Client: How does a binder grip a patch where small nonpolar side chains lie among charges of both signs? The site spans helices and loops of a saccharopine dehydrogenase NADP binding domain-containing protein from Peronosporaceae, and the binder is a nanobody.

The target sequence is: MPSTRNVTDKRFDVVVYGATGFTGSLVARYVAAESESAVGNPSAIKWALAARSATKLTQVKEQLKTELPEVDPALIDAIPVVVADSSNEESLVQMVQQTKVVVSLVGPYKLYGELLIKACAENGGALL

The starting nanobody is: EVQLVESGGGLVQAGGSLRLSCVASGIDIELVGMAWYRQPPGNERDWVATIGSTATSYADSVKGRFTVSRDNAKNTLYLQMNSLEPEDTATYYCWDLAYHIWGQGTLVTVSS

A model of the two together, with the target as the first chain:
Amino acid sequence: MPSTRNVTDKRFDVVVYGATGFTGSLVARYVAAESESAVGNPSAIKWALAARSATKLTQVKEQLKTELPEVDPALIDAIPVVVADSSNEESLVQMVQQTKVVVSLVGPYKLYGELLIKACAENGGALL
Amino acid sequence: EVQLVESGGGLVQAGGSLRLSCVASGIDIELVGMAWYRQPPGNERDWVATIGSTATSYADSVKGRFTVSRDNAKNTLYLQMNSLEPEDTATYYCWDLAYHIWGQGTLVTVSS
Repeated sequence: MPSTRNVTDKRFDVVVYGATGFTGSLVARYVAAESESAVGNPSAIKWALAARSATKLTQVKEQLKTELPEVDPALIDAIPVVVADSSNEESLVQMVQQTKVVVSLVGPYKLYGELLIKACAENGGALL
Repeated sequence: EVQLVESGGGLVQAGGSLRLSCVASGIDIELVGMAWYRQPPGNERDWVATIGSTATSYADSVKGRFTVSRDNAKNTLYLQMNSLEPEDTATYYCWDLAYHIWGQGTLVTVSS
């Protein structure tokens, strides 16, 4: 598919990458709590959690269920996920192509941040 | 392109049952959350049920009567509605939590 079709047609508004660290879990908790109150609202923020493996994503969701006991666990289960590895440029490109904004909280920024920065620059993604 | 197509609605007498289907394309329903909503005539859309990877949730008004399920091989979401009551009369919509797309809806009319 042409990458110039329409940046505003991206699947997600925000992908939170690296939510397994302390700061990342706080950001994911905040977005999850705000998104749950907006279920069924077409104006609600579309977002996903991203991590390097499905195992890590499961761990993040189970932690969110513990931290947000007032939120329906089915809604936490339902949070979309993206697998992306900071050392795998193709996986980072696929992540960036799905979202308008990536919030990266991965400490490997010092080690692997160049690939993510490149992917965002080349595929119309904002990086925070 | 993401599409959701509901079917299975119709006219049923109170106490009866119906099973609604929502066929999805362009998304993998196993990887995204799905929900059912309904819009009674002249009213706003009300949440009915949500299905995640391991858990399901229901509105109080339908608990024990409605069951949400899915068939991942067919990429299809189901709503089994039992013990239907006239207040269940509504257009039923499926909804995806990834793209926030509604289907076009399927009408259920429950006569007394």

Consultant: It has to cover nonpolar surface without stripping water from charges that it leaves unpaired. Every structure and outcome here is a computed view of the interface, not a laboratory measurement. Numbering runs sequentially along each chain, with no antibody scheme. Each mutant is compared with the parent sequence, meaning the best design so far, and the starting nanobody has no reliably predicted position on the target.

Client: Which way does binding move with glycine 33 to serine, in the nanobody's CDR1 loop?

Consultant: Downward, in the prediction. Serine adds a small polar side chain and restricts the backbone, but neither version docks convincingly, so no contact explains the loss.

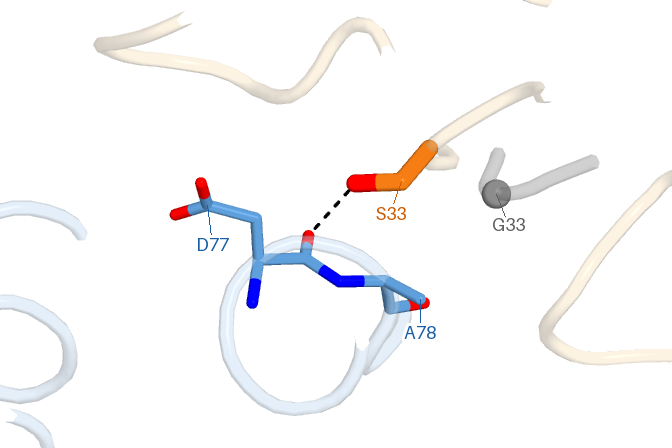
Glycine 33 to serine beside target Asp77 and Ala78, with the old side chain gray, the new one orange and target residues blue. In every panel, a dashed line is a polar contact in that particular model; some don't hold up in repeat predictions, and the text doesn't count them.

Client: What does tyrosine 99 to lysine, in CDR3, do to affinity?

Consultant: It reduces predicted affinity. An aromatic ring gives way to a flexible, positively charged chain. The charge may be unwelcome, though both placements are too uncertain to show why.

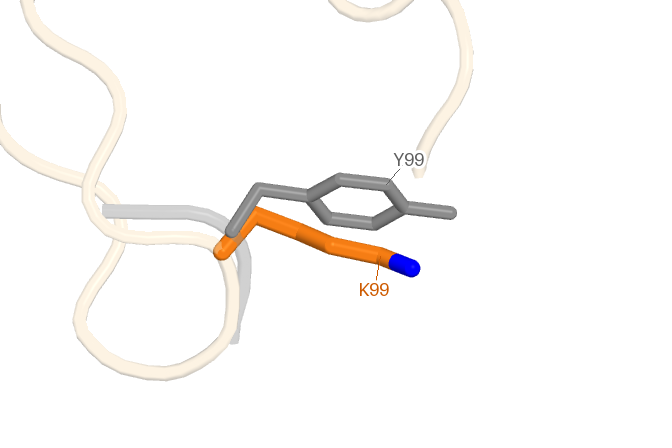
Tyrosine 99 to lysine, with no target residue near enough to draw.

Client: With histidine 100 to glutamate, also in CDR3, does the binder become less sticky?

Consultant: Yes, it is modelled as less sticky. A mostly neutral ring becomes a negative carboxylate, and neither has a dependable partner on the target at this stage.

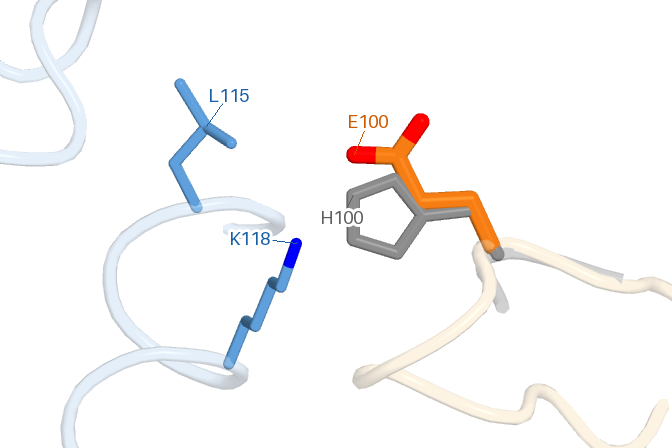
Histidine 100 to glutamate, shown with target Leu115 and Lys118.

Client: Does glycine 52 to tyrosine, in CDR2, improve complementarity?

Consultant: No, computed binding worsens. A large ring needs room that glycine does not, but with the docking unresolved before and after, crowding is only a guess.

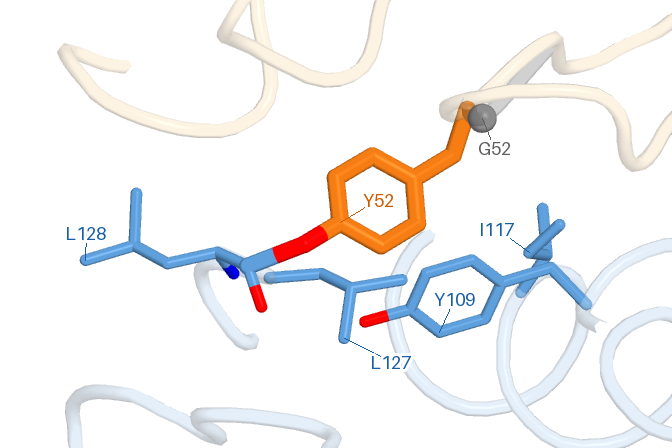
Glycine 52 to tyrosine, shown with target Tyr109, Ile117, Leu127 and Leu128.

Client: Does tryptophan 95 to asparagine, in CDR3, strengthen the hold?

Consultant: No, the predicted hold gets weaker. Trading a broad aromatic surface for a small amide plausibly removes something to pack with, although neither complex is trustworthy enough to confirm it.

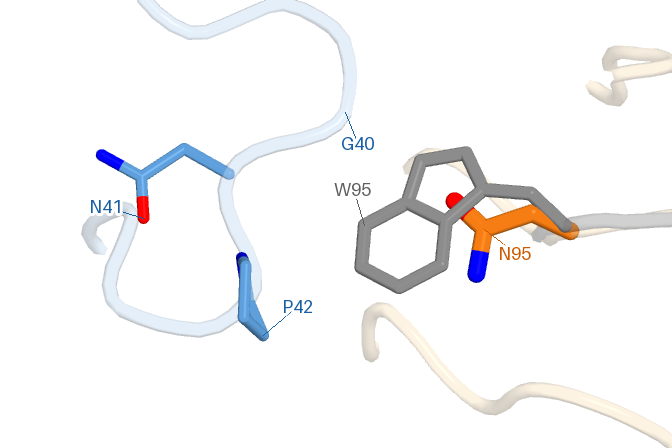
Tryptophan 95 to asparagine, shown with target Gly40, Asn41 and Pro42.

Client: In which direction does serine 53 to threonine, in CDR2, shift binding?

Consultant: Predicted binding goes down. Threonine keeps the hydroxyl and adds a methyl branch near the backbone. The nanobody still has no settled position, so the cause stays open.

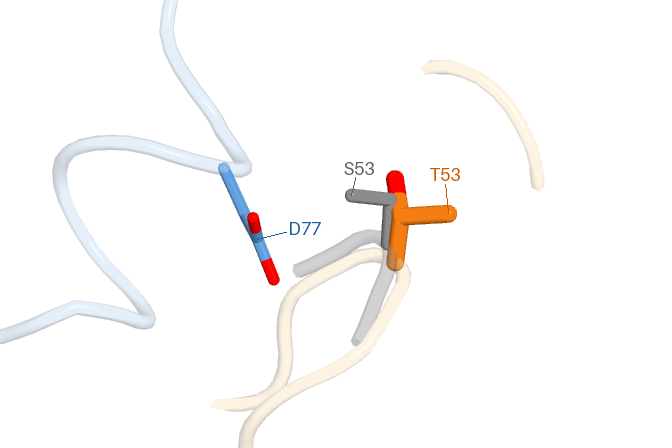
Serine 53 to threonine, shown with target Asp77.

Client: How does threonine 50 to leucine, in CDR2, affect affinity?

Consultant: It lowers the expected affinity. Leucine is larger and has no hydroxyl, and without a credible binding geometry I cannot separate those effects.

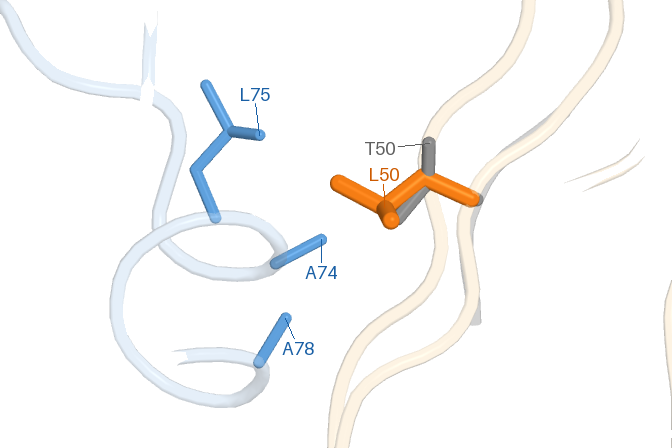
Threonine 50 to leucine, shown with target Ala74, Leu75 and Ala78.

Client: Is the binder less sticky with glycine 52 to alanine?

Consultant: Yes, less sticky by prediction, again with no reliable contacts. Since both a methyl group and a tyrosine ring do worse here, CDR2 may need glycine's tiny size or its backbone freedom.

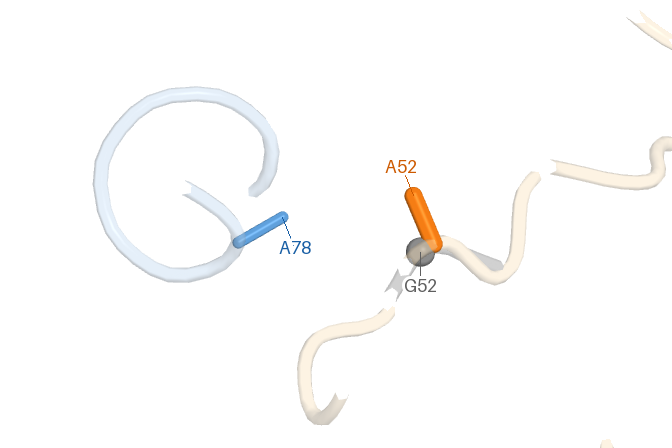
Glycine 52 to alanine, shown with target Ala78.

Client: Does threonine 54 to glycine, in the same loop, make a better fit?

Consultant: No, modelled binding worsens. The mutation removes a hydrogen-bonding group and probably loosens the loop, but the docking remains doubtful. The parent sequence is still the starting one.

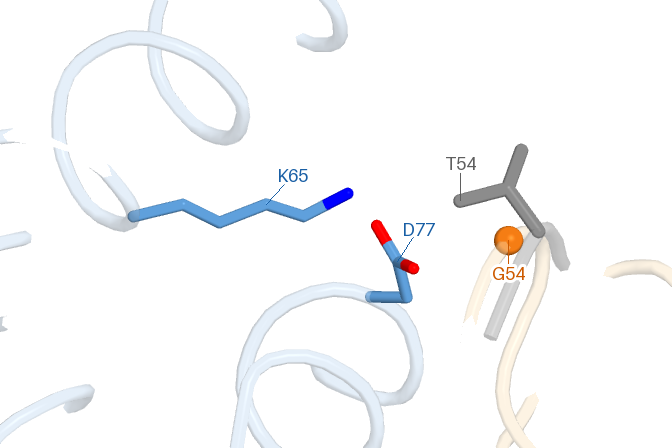
Threonine 54 to glycine, shown with target Lys65 and Asp77.

Client: Does tyrosine 99 to glutamate strengthen the binder's grip?

Consultant: Yes, it strengthens predicted binding. Where the tyrosine version has no dependable placement, Glu99 lies against target Arg11 and forms a salt bridge with it. Lysine at this position does worse than tyrosine, so I infer that the sign of the charge matters: a carboxylate suits the positive arginine, while lysine would repel it. This mutant becomes the parent sequence.

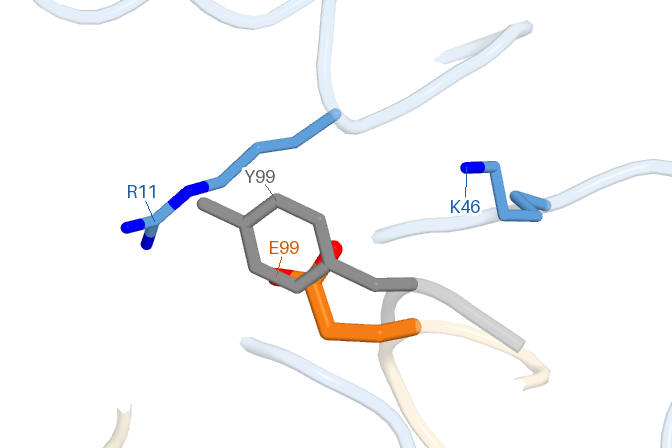
Tyrosine 99 to glutamate, shown with target Arg11 and Lys46.

Client: Which way does binding go with glycine 33 to arginine?

Consultant: Sharply downward, in the prediction. In the parent sequence, Gly33 just grazes target Ala78, and with arginine the nanobody loses its defined position altogether. Serine also does worse here, which suggests little room for a side chain.

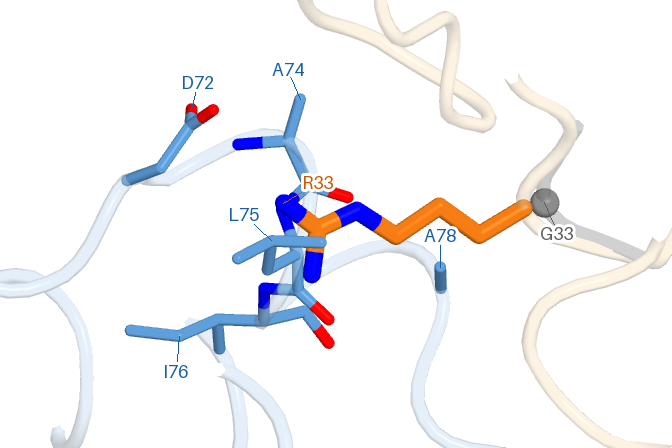
Glycine 33 to arginine, shown with target Asp72, Ala74, Leu75, Ile76 and Ala78.

Client: What does valine 32 to aspartate, in CDR1, do to affinity?

Consultant: It raises predicted affinity greatly. Val32 has no consistent contact with the target, whereas Asp32 makes a salt bridge to target Arg11. Arginine's broad guanidinium group can engage carboxylates from different sides, which may explain why another acid helps.

The nanobody's N-terminus also engages: its Glu1 rests against target Thr4 and hydrogen bonds to it, and its Val2 makes a backbone-to-backbone hydrogen bond with target Arg5. Some of the gain may come from those contacts. Asp32 joins Glu99 in the parent sequence.

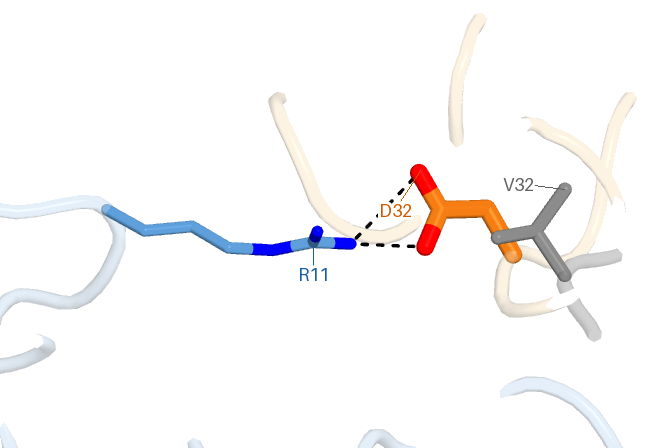
Valine 32 to aspartate, shown with target Arg11.

Client: Does threonine 56 to isoleucine, in CDR2, make the binder less sticky?

Consultant: No, it is predicted to become stickier. Both side chains only brush target Ala74, so the local contact does not explain it. Elsewhere, binder Trp95 leaves target Asn41 and Pro42 for Ala38, binder Ala98 meets target Pro80, and binder Trp102 meets target Pro2, while binder Leu97 loses target Val39. The benefit may come from this reseating of the interface. Ile56 is carried forward.

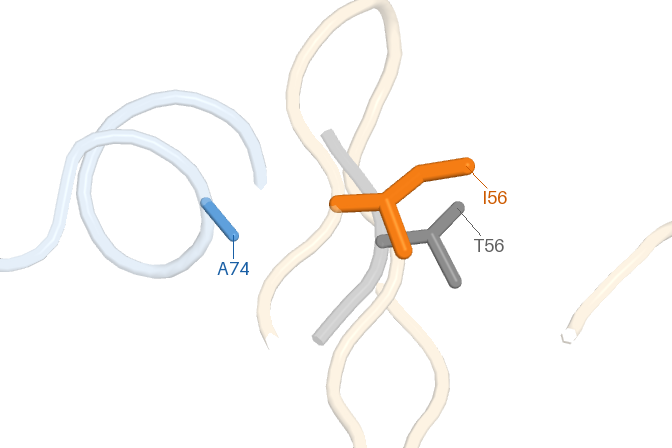
Threonine 56 to isoleucine, shown with target Ala74.

Client: Does tryptophan 95 to tyrosine improve complementarity?

Consultant: No, computed binding becomes far worse. Trp95 covers target Ala38 and Val39, while tyrosine lies on Val39 and Gly40 and hydrogen bonds to the Gly40 backbone. Binder Leu97 gains packing with target Leu75, and binder Glu99 a salt bridge to target Lys46, but the nanobody's Glu1 and Val2 lose their hydrogen bonds to target Thr4 and Arg5, along with the Glu1 packing.

New polar contacts therefore need not add up to a better interface. With asparagine also doing worse, tryptophan's large ring system seems the better match for this nonpolar patch.

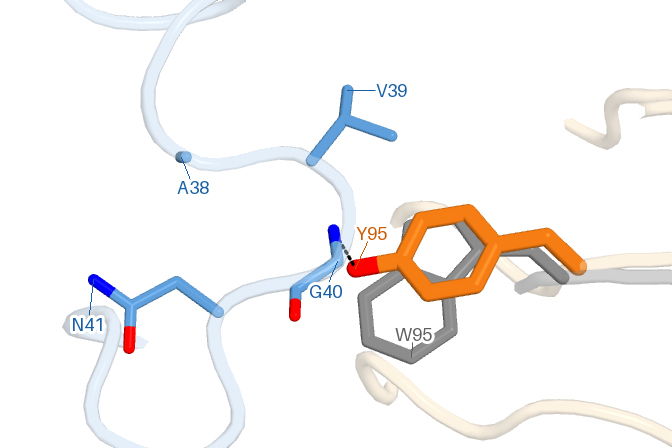
Tryptophan 95 to tyrosine, shown with target Ala38, Val39, Gly40 and Asn41.

Client: What is the direction of any change with threonine 50 to serine?

Consultant: Downward: modelled binding deteriorates. Thr50 sits against target Ala74, and serine trades that for a hydrogen bond to target Asp72. Binder Ser53 gains a backbone hydrogen bond to target Asp77, but binder Trp95 slips from target Ala38 to Asn41 and Pro42, and binder Trp102 loses target Pro2 and Val39. Given the leucine result, threonine may offer just enough nonpolar bulk.

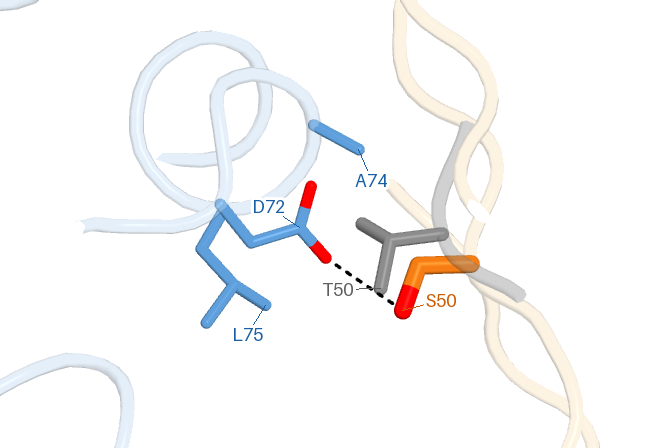
Threonine 50 to serine, shown with target Asp72, Ala74 and Leu75.

Client: What happens to affinity with serine 57 to alanine, in CDR2?

Consultant: Predicted affinity falls. Ser57 hydrogen bonds to target Asp72, whereas alanine merely skims Asp72 and Ala74. The side chains differ only by a hydroxyl, a good donor to a carboxylate, so losing that bond is the likely cost.

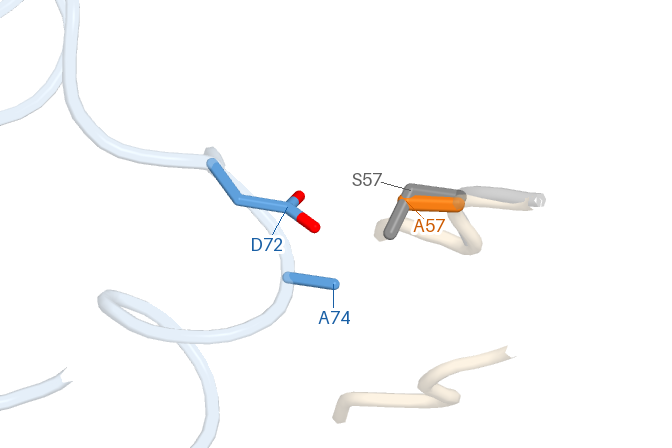
Serine 57 to alanine, shown with target Asp72 and Ala74.

Client: With serine 53 to arginine, is the binder less sticky?

Consultant: Yes, it is expected to be less sticky. Ser53 makes glancing contact with target Asp77. Arg53 hydrogen bonds to that residue through its own backbone, but its charge finds no salt bridge. Binder Trp95 shifts from target Ala38 to Asn41 and Pro42, and binder Leu97 gains target Leu75, while binder Ala55 and Trp102 lose target Pro73 and Val39, respectively. As threonine also does worse, extra bulk here may disturb the seating.

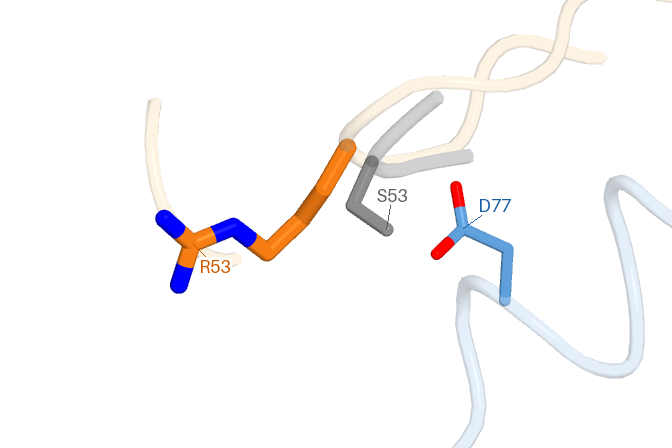
Serine 53 to arginine, shown with target Asp77.

Client: Does alanine 98 to glutamate, in CDR3, strengthen the hold?

Consultant: No, predicted binding gets far weaker. Ala98 nestles against target Pro80, and the glutamate mutant cannot be placed reliably. A methyl group suits proline's nonpolar ring, whereas a longer, charged chain probably crowds it or ends up buried without a partner.

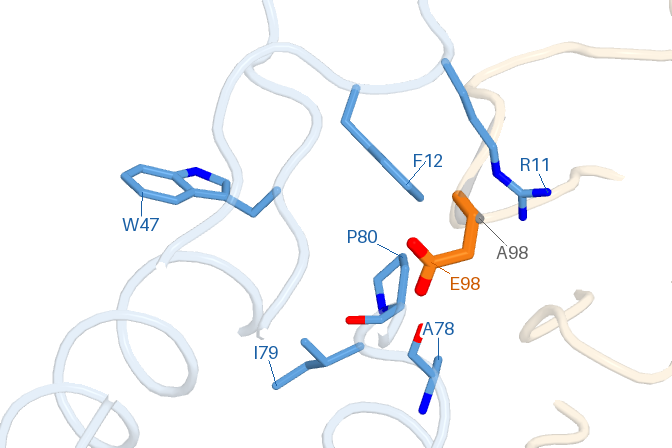
Alanine 98 to glutamate, shown with target Arg11, Phe12, Trp47, Ala78, Ile79 and Pro80.

Client: Which design is best overall?

Consultant: The one combining tyrosine 99 to glutamate, valine 32 to aspartate and threonine 56 to isoleucine. It is predicted to bind far better than the start, with a confidently modelled interface.

Its sequence is: EVQLVESGGGLVQAGGSLRLSCVASGIDIELDGMAWYRQPPGNERDWVATIGSTAISYADSVKGRFTVSRDNAKNTLYLQMNSLEPEDTATYYCWDLAEHIWGQGTLVTVSS

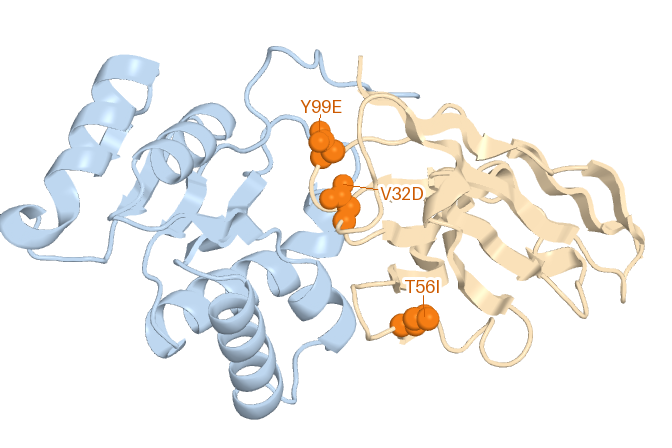
The whole final complex, with the target pale blue, the binder pale orange and side chains that differ from the start as orange spheres.

Client: So what does this target want from a binder?

Consultant: The predictions favor acids at binder positions 32 and 99, both pairing with target Arg11, with Glu99 also reaching target Arg5. Placement matters, because glutamate does worse at both 98 and 100. For nonpolar contact, they favor tryptophan at 95 over target Ala38 and Val39, alanine at 98 against target Pro80, and threonine at 50 against target Ala74. Isoleucine is preferred to threonine at 56, apparently for indirect reasons.

The target's Asp72 and Asp77 take hydrogen bonds from binder Ser57 and Thr54, so small hydroxyl side chains suit those positions. The modelled framework contributes too: binder Val2 and Trp102 pair backbone to backbone with target Arg5 and Ser3, though no mutant tests them directly.

The predictions argue against adding side chains at binder glycines 33 and 52, enlarging Ser53, shrinking Trp95 or putting a positive charge at 99. They also warn against accepting a new hydrogen bond at the price of established packing.